# Editing a nanobody against a SWIM-type domain protein

The target is a SWIM-type domain-containing protein from Sporomusaceae, possibly a single domain of it.

Target sequence: MQNKLIAQGFEYYWNGAVNHFTKTEATIYQAMITIEENYTVTLKLDDGGVILWIHCKCSCSHSPYCKHIAAAYVALQLQNSSTPKAGLGID

Starting nanobody (numbered sequentially, not by an antibody scheme): QVQLVESGGGLVQTGDSLRLSCAASGRTSSISAMGWFRQAPGKERELVAAIITSNDRAYYADFAKGRFTISRDNAKNMLYLRMSSLKPEDTAVYYCAAIRTNYYGGRIRLRNYWGQGTQVTVSS

Predicted starting complex, target first:
Amino acid sequence: MQNKLIAQGFEYYWNGAVNHFTKTEATIYQAMITIEENYTVTLKLDDGGVILWIHCKCSCSHSPYCKHIAAAYVALQLQNSSTPKAGLGID
Amino acid sequence: QVQLVESGGGLVQTGDSLRLSCAASGRTSSISAMGWFRQAPGKERELVAAIITSNDRAYYADFAKGRFTISRDNAKNMLYLRMSSLKPEDTAVYYCAAIRTNYYGGRIRLRNYWGQGTQVTVSS
Repeated sequence: MQNKLIAQGFEYYWNGAVNHFTKTEATIYQAMITIEENYTVTLKLDDGGVILWIHCKCSCSHSPYCKHIAAAYVALQLQNSSTPKAGLGID
Repeated sequence: QVQLVESGGGLVQTGDSLRLSCAASGRTSSISAMGWFRQAPGKERELVAAIITSNDRAYYADFAKGRFTISRDNAKNMLYLRMSSLKPEDTAVYYCAAIRTNYYGGRIRLRNYWGQGTQVTVSS
């Protein structure tokens, strides 16, 4: 994913576009992305944390990566950085 | 619960360099990303650079690549933006920003924090 698209993902993320980002399975995450309308993005990772696929239900995807996917990608990266390694609680 | 205080802004000339600083205090251990935004008069606030706190990986807006460097000093809870080759177009209020993310019940909760801003003015 290009740096320009990732930077745009940070702008959306910082503006609160990512809602309900959750880990639904050991290697599956889901996020609801609200920019103009709400769309669900699903991310599947392998055991090493490499993204196997990303899916967005939006109709704006004319390439493999759209603004909703960029925002969800940023959320995934930040989830990894905020998770305590020692298993400490959240909040 | 996170306070951000910027410093280092001022009036400089085209071609000059300037380093902005941002001191973070409060519940800083759960900050997952930090960044710099800027807002020029009549324009929307835009990202300049962001950094992920776990690995210091940085991301830049196109206008900032090659001229600006984001960095941080975790021991001092400081975020920096070194700006070089400044242009009149870089004139703006620069804001330090932080995201606290918390993992709760399988969910991520986000809180955004902003500094008061520091003015950078680049004369021709």

All structures here are computed, so every effect on binding is a prediction rather than a measurement.

## Step 1: Tyr103 to Phe and Arg107 to Glu

Problem: What happens when the binder's CDR3 loop loses a hydroxyl and reverses a charge?

Solution: Predicted binding is about the same, so the starting design remains the current lead. Tyr103 lies against target Ile90, whereas Phe meets target Phe21 and Gln79. Arg107 rests on target Thr22, while Glu finds no stable partner. Binder Ile52 and Thr101 gain contacts with target Gln77 and Tyr13, respectively, without a net benefit.

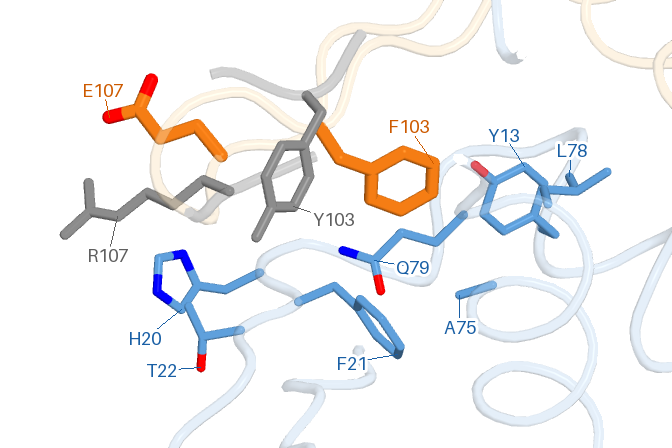
Tyr103 to Phe and Arg107 to Glu, with old side chains gray, new ones orange, and target residues, including Phe21, Thr22 and Gln79, blue. Each close-up shows one of several predicted models, with close polar atoms joined by dashes; the discussion ignores those that don't recur across predictions.

## Step 2: Ala50 to Gly and Ala58 to Leu

Problem: How does CDR2 respond to shrinking one alanine and enlarging another?

Solution: The modelled interaction gets weaker, and both edits are dropped. Ala50 sits against target Phe10, while Ala58 has no lasting contact. The variant cannot be placed reliably. Removing a methyl group from an aromatic ring's surface could be costly, but Leu58 may also contribute.

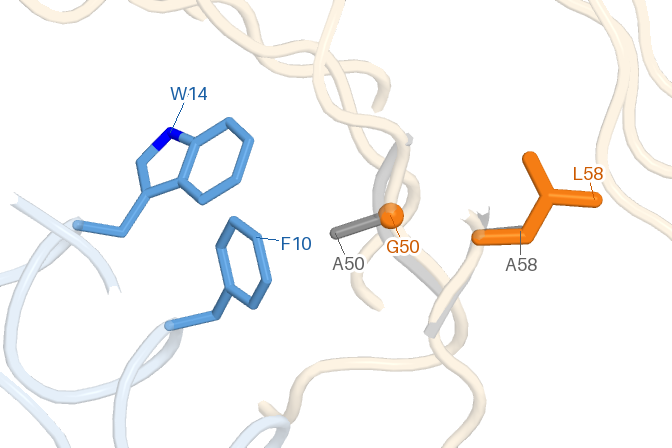
Ala50 to Gly and Ala58 to Leu, overlaid on the earlier pose, with target Phe10 and Trp14.

## Step 3: Ser32 to Leu and Asn102 to Ile

Problem: Do hydrophobic side chains suit these polar positions in CDR1 and CDR3?

Solution: The variant is predicted to bind more weakly and is set aside. Ser32 grazes target Leu78, Ser81 and Ser82, and Asn102 touches target Ile90. The new pose is uncertain. Leucine may fit poorly beside the polar serines, though neither edit is tested alone.

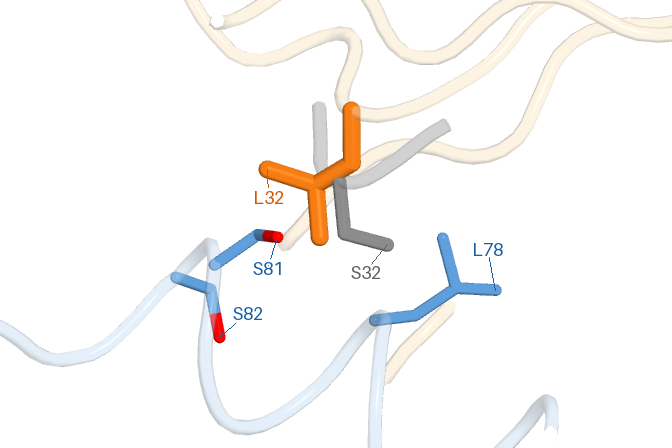
Ser32 to Leu, with target Leu78, Ser81 and Ser82.

## Step 4: Arg107 to Lys and Leu110 to Phe

Problem: What do a different positive side chain and an added ring do in CDR3?

Solution: The score hardly moves, and the current lead stays. Binder residue 107 shifts from target Thr22 to His20, and residue 110 from target Tyr13 to Gly16. Each appears to trade one contact for a comparable one.

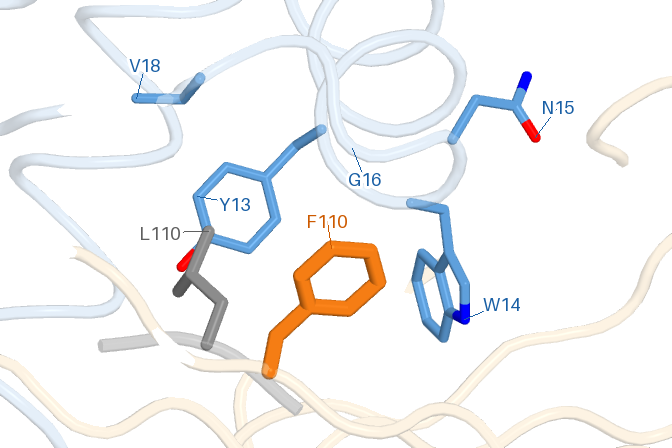
Leu110 to Phe, with target Tyr13, Trp14 and Gly16.

## Step 5: Tyr59 to Val and Ala98 to Leu

Problem: What follows from a smaller residue in CDR2 and a larger one in CDR3?

Solution: The modelled interaction is essentially unchanged, so neither edit is kept. Val59 preserves the tyrosine's packing against target Ile6 and Phe10 and adds Ala7, suggesting that this hydrophobic helix face does not require a ring. Leu98, like alanine, only brushes target Trp14.

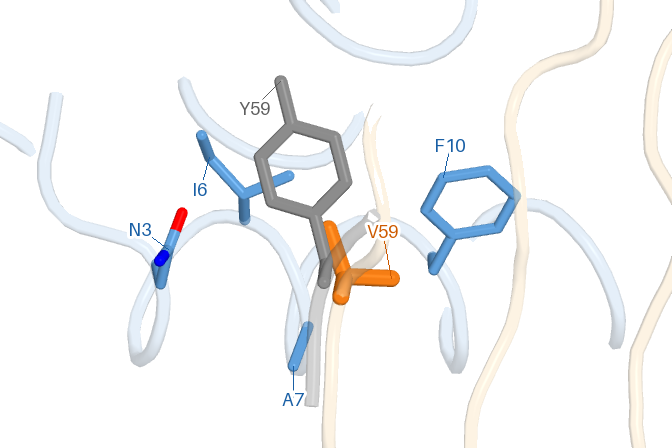
Tyr59 to Val, with target Ile6, Ala7 and Phe10.

## Step 6: Gly35 to Asp and Arg107 to Phe

Problem: How does the binder fare with an acid in CDR1 and a ring in CDR3?

Solution: It is inferior by the score, and the current lead holds. Gly35 lies at the edge of target Trp14, and Arg107 against target Thr22. No dependable pose emerges for the variant. Aspartate could crowd the tryptophan or bury a charge, but Phe107 cannot be excluded as the cause.

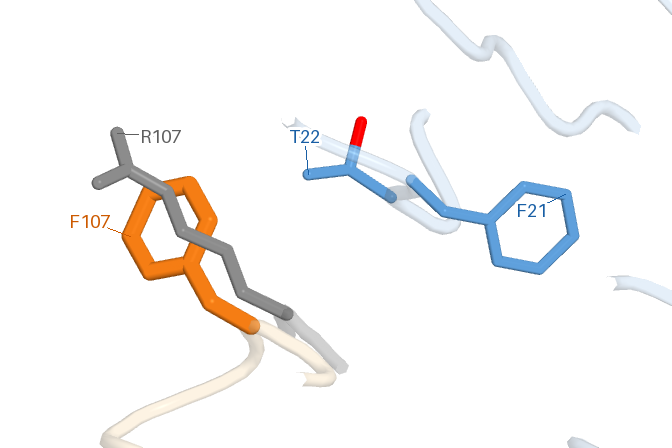
Arg107 to Phe, overlaid on the earlier pose, with target Phe21 and Thr22.

## Step 7: Arg109 to Tyr and Arg111 to Ile

Problem: What is the effect of replacing two CDR3 arginines with uncharged residues?

Solution: The design is predicted to bind more tightly and becomes the current lead. Neither position contacts the target consistently, before or after, although binder Tyr59 now reaches target Asn3. The contacts do not explain the gain well. Less charge repulsion within the loop might help it hold its shape.

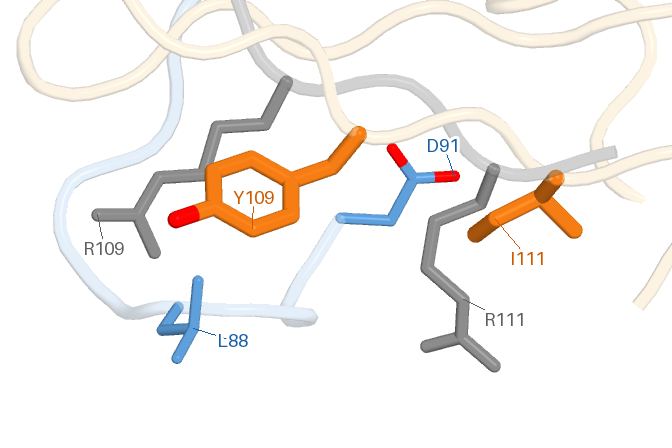
Arg109 to Tyr and Arg111 to Ile, with target Leu88 and Asp91.

## Step 8: Asn102 to Tyr and Tyr103 to Gly

Problem: What happens if CDR3's tyrosine moves back one position, leaving glycine behind?

Solution: Predicted binding weakens, so the edits are discarded. In the current lead, Tyr103 nestles against target Phe21 and Gln79, while Asn102 skims target Ile90 and Asp91. The variant's placement is unclear. Since Phe103 was tolerated, losing the ring is a plausible cause, though both variants that replace Asn102 also fare worse.

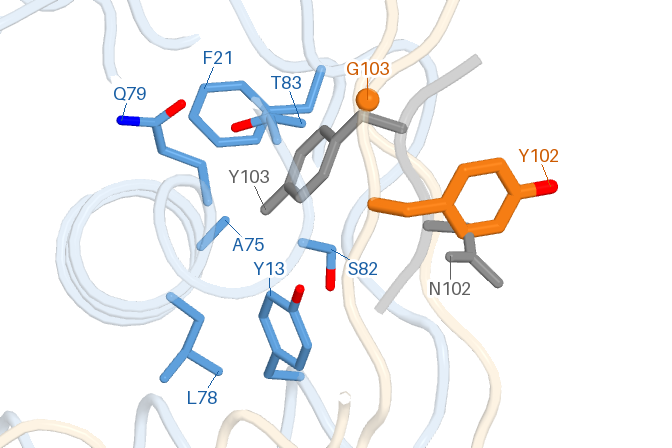
Tyr103 to Gly and Asn102 to Tyr, with target Tyr13, Phe21 and Gln79.

## Step 9: Arg100 to Phe and Leu110 to Phe

Problem: How do two new phenylalanines affect CDR3?

Solution: The modelled interaction gets weaker, leaving the current lead in place. Arg100 forms a salt bridge with target Asp91, and Leu110 contacts target Tyr13. The variant has no trustworthy pose. Phe110 was tolerated in step 4, so suspicion falls on Phe100, which cannot pair with an acid.

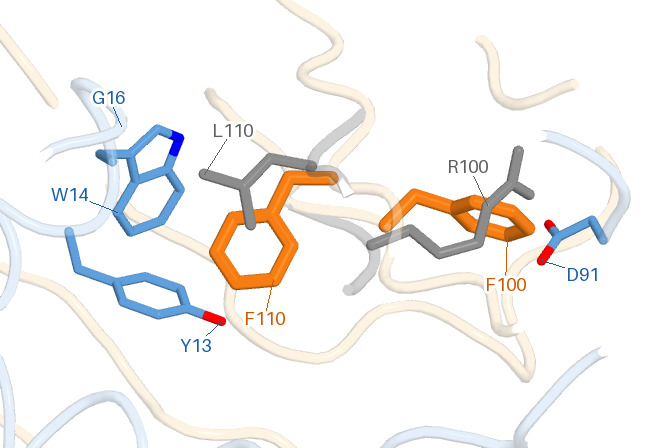
Leu110 to Phe and Arg100 to Phe, overlaid on the earlier pose, with target Tyr13, Trp14 and Asp91.

## Step 10: Tyr104 to Trp and Arg107 to Tyr

Problem: What does more aromatic bulk do in the middle of CDR3?

Solution: This pair is predicted to bind more weakly and is not kept. Tyr104 leans on target Ala86 and Arg107 on target His20, but the new contacts cannot be assigned with confidence. Both variants with a ring at 107 lose ground, unlike those with Lys or Glu, hinting that flexible polar chains fit better. Each carries another edit, however.

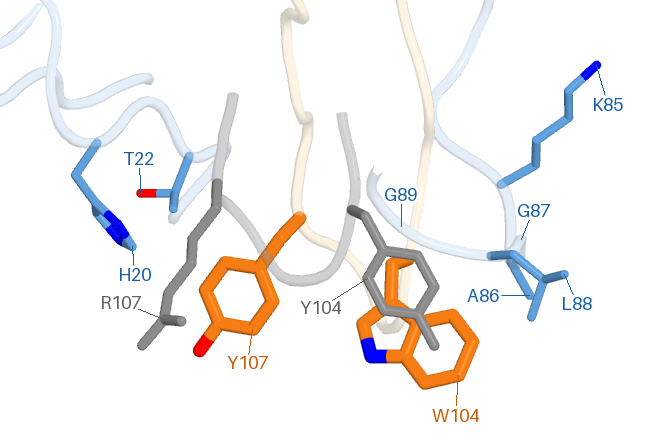
Tyr104 to Trp and Arg107 to Tyr, with target His20, Thr22 and Ala86.

## Step 11: Ser32 to Asn and Ile99 to Leu

Problem: What comes of an amide in CDR1 and a change of branching in CDR3?

Solution: The result is superior by the score, and both edits enter the current lead. Where Ser32 makes only glancing contact, Asn32 hydrogen-bonds to the backbone of target Ser81. Leu99 keeps isoleucine's packing on target Tyr13 and Trp14, while binder Ala33 loses touch with target Leu78. The new bond may help, but so may leucine's shape.

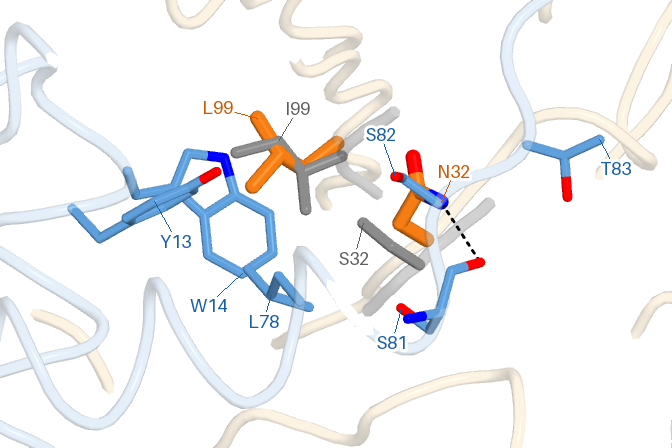
Ile99 to Leu and Ser32 to Asn, with target Tyr13, Trp14 and Ser81.

## Step 12: Gly35 to Val and Arg100 to Asn

Problem: How does the design respond to a branched residue in CDR1 and one less charge in CDR3?

Solution: The modelled interaction gets much weaker, and the edits are rejected. The binder adopts a different pose, in which Val35 lacks even glycine's light contact with target Trp14. Arg100, which in the current lead sits near the like charge of target Lys85, gives way to an asparagine that grazes target Tyr73 and Gln77. Any relief of repulsion seems outweighed, perhaps because valine crowds the original fit or because arginine supports the loop.

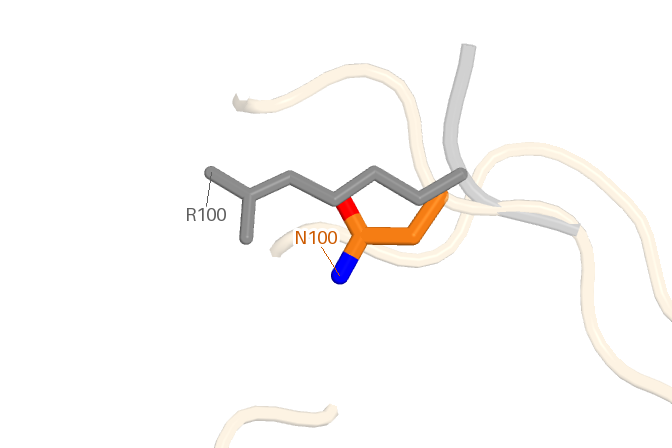
Arg100 to Asn, with the old binder overlaid on the new pose and no target residue close enough to draw.

## Step 13: Asn32 to Gln and Ile52 to Val

Problem: Does one carbon more in CDR1 and one fewer in CDR2 matter?

Solution: Predicted binding stays level, and the current lead is retained. Gln32 exchanges the hydrogen bond to target Ser81 for contact with Ser82, so that bond appears replaceable. Val52 covers target Phe10 and Leu78, as isoleucine does.

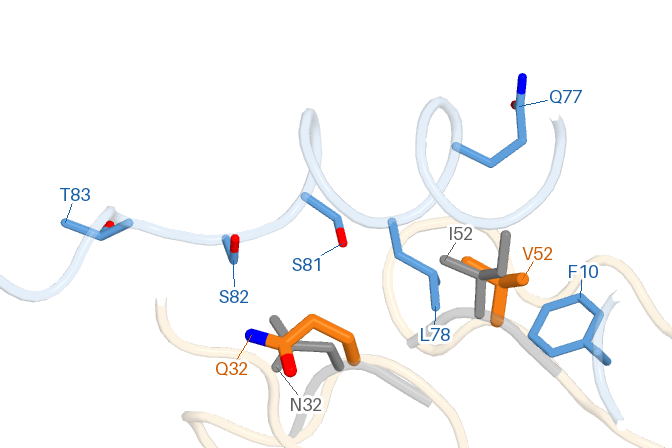
Ile52 to Val and Asn32 to Gln, with target Phe10, Leu78, Ser81 and Ser82.

## Step 14: Tyr59 to Phe and Leu110 to Glu

Problem: What happens when CDR2 loses a hydroxyl and CDR3 gains an acid?

Solution: The score shows no clear difference, so neither edit carries forward. Phe59 still meets target Ile6 and Phe10, suggesting the hydroxyl is dispensable. Glu110 lies against target Tyr13 as leucine does, probably using the carbon part of its chain.

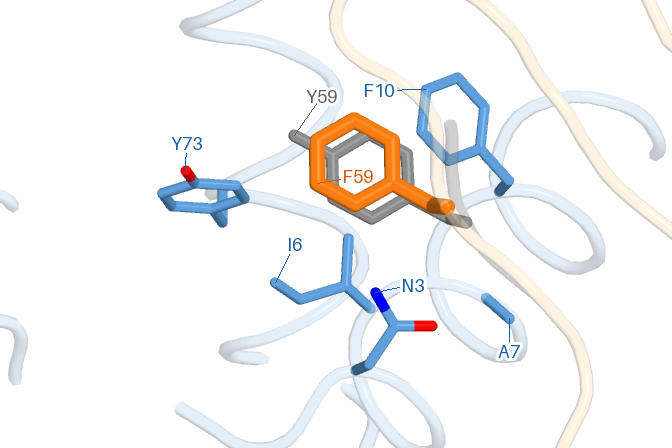
Tyr59 to Phe, with target Ile6 and Phe10.

## Step 15: Gly106 to Met and Leu110 to Met

Problem: How do two flexible methionines behave in CDR3?

Solution: The variant is predicted to bind about as tightly, and the current lead stands. Met106 keeps glycine's backbone hydrogen bond with target Phe21 and adds contact with Thr22. Met110 extends from target Tyr13 to Trp14. Binder Asn32 loses its bond to target Ser81, possibly offsetting these additions.

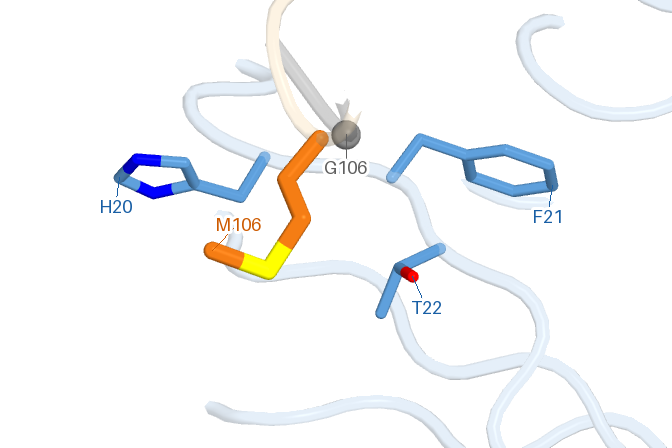
Gly106 to Met, with target His20, Phe21 and Thr22.

## Step 16: Tyr59 to Trp and Arg100 to Asn

Problem: What results from a larger ring in CDR2 and a neutral amide in CDR3?

Solution: The design is far inferior by the score and is dropped. Tyr59's packing on target Ile6 and Phe10 and Arg100's proximity to target Lys85 give way to an unresolved pose. Tryptophan may be too large, but Asn100 appears in both severe losses, and every variant lacking Arg100 does worse. The contacts do not explain why.

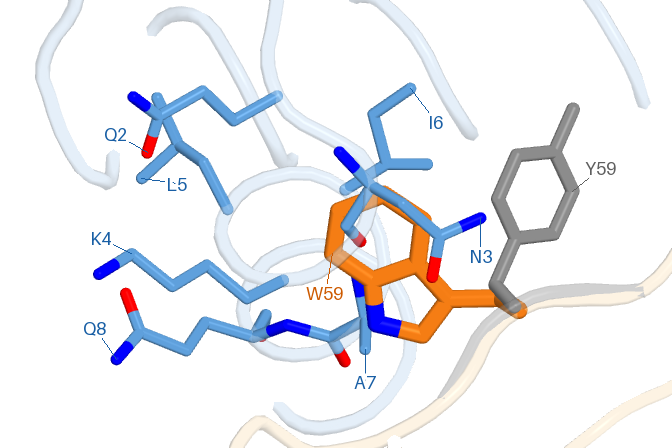
Tyr59 to Trp, overlaid on the earlier pose, with target Asn3, Ile6 and Ala7.

## Step 17: Arg57 to Lys and Leu110 to Lys

Problem: What does lysine do at these CDR2 and CDR3 positions?

Solution: The modelled interaction gets stronger, making this the current lead. Residue 57 has no consistent target contact either way. Lys110 keeps leucine's contact with target Tyr13, lies along Trp14 and hydrogen-bonds to its backbone. Binder Asn112 also gains contact with Trp14. Met110 reached both rings without a net gain, so lysine's hydrogen bond may matter, although Lys57 could contribute.

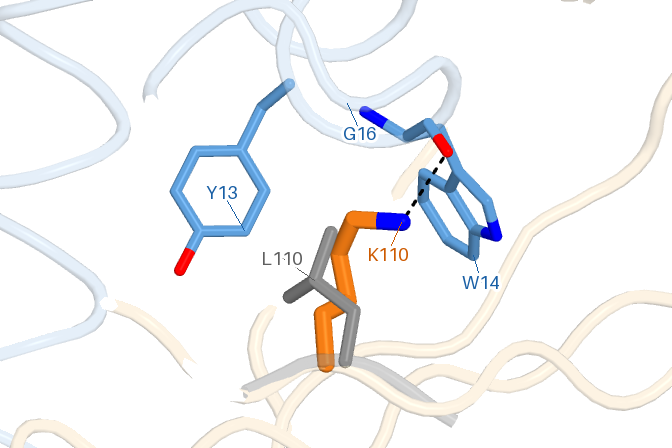
Leu110 to Lys, with target Tyr13, Trp14 and Gly16.

## The resulting design

The best design carries Asn32, Lys57, Leu99, Tyr109, Lys110 and Ile111. It is far superior to the start by the score, and its predicted interface is moderately confident.

Final sequence: QVQLVESGGGLVQTGDSLRLSCAASGRTSSINAMGWFRQAPGKERELVAAIITSNDKAYYADFAKGRFTISRDNAKNMLYLRMSSLKPEDTAVYYCAALRTNYYGGRIYKINYWGQGTQVTVSS

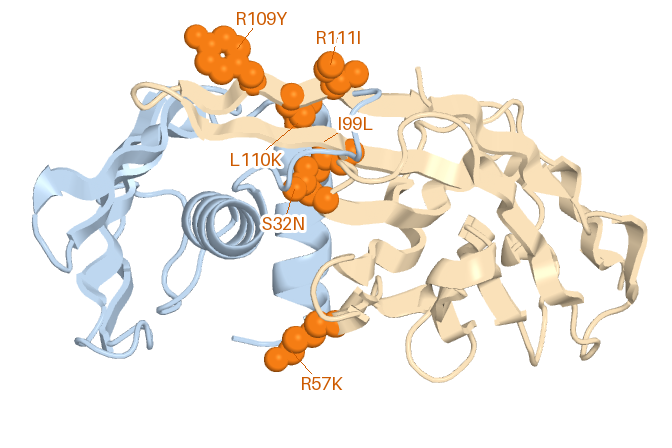
The whole final complex, with the target pale blue, the binder pale orange and side chains that differ from the start as orange spheres.

## What this target wants

The predictions favor hydrophobic cover for the target's Phe10, Tyr13 and Trp14. Binder Ala50, Ile52 and Tyr59 meet Phe10, with Val tolerated at 52 and Val or Phe at 59. Binder Ala33, Phe37, Ala97, Leu99 and Trp114 surround Trp14, and Tyr103 supplies a ring beside target Tyr13 and Phe21.

Around this core, they favor hydrogen bonds to the target's backbone: from binder Asn32 to Ser81, from Lys110 and Asn112 to Trp14, and from the main chain of Gly106 and Ile108 to Phe21 and Asn19. Position 110 accepts varied side chains, with lysine in the best design, and uncharged residues are favored at 109 and 111.

The models argue against replacing binder Arg100 and, more tentatively, against enlarging Gly35, shrinking Ala50, putting leucine at 32, replacing Asn102, removing the ring at 103 or adding one at 107. Because all edits come in pairs, each of these preferences remains an inference.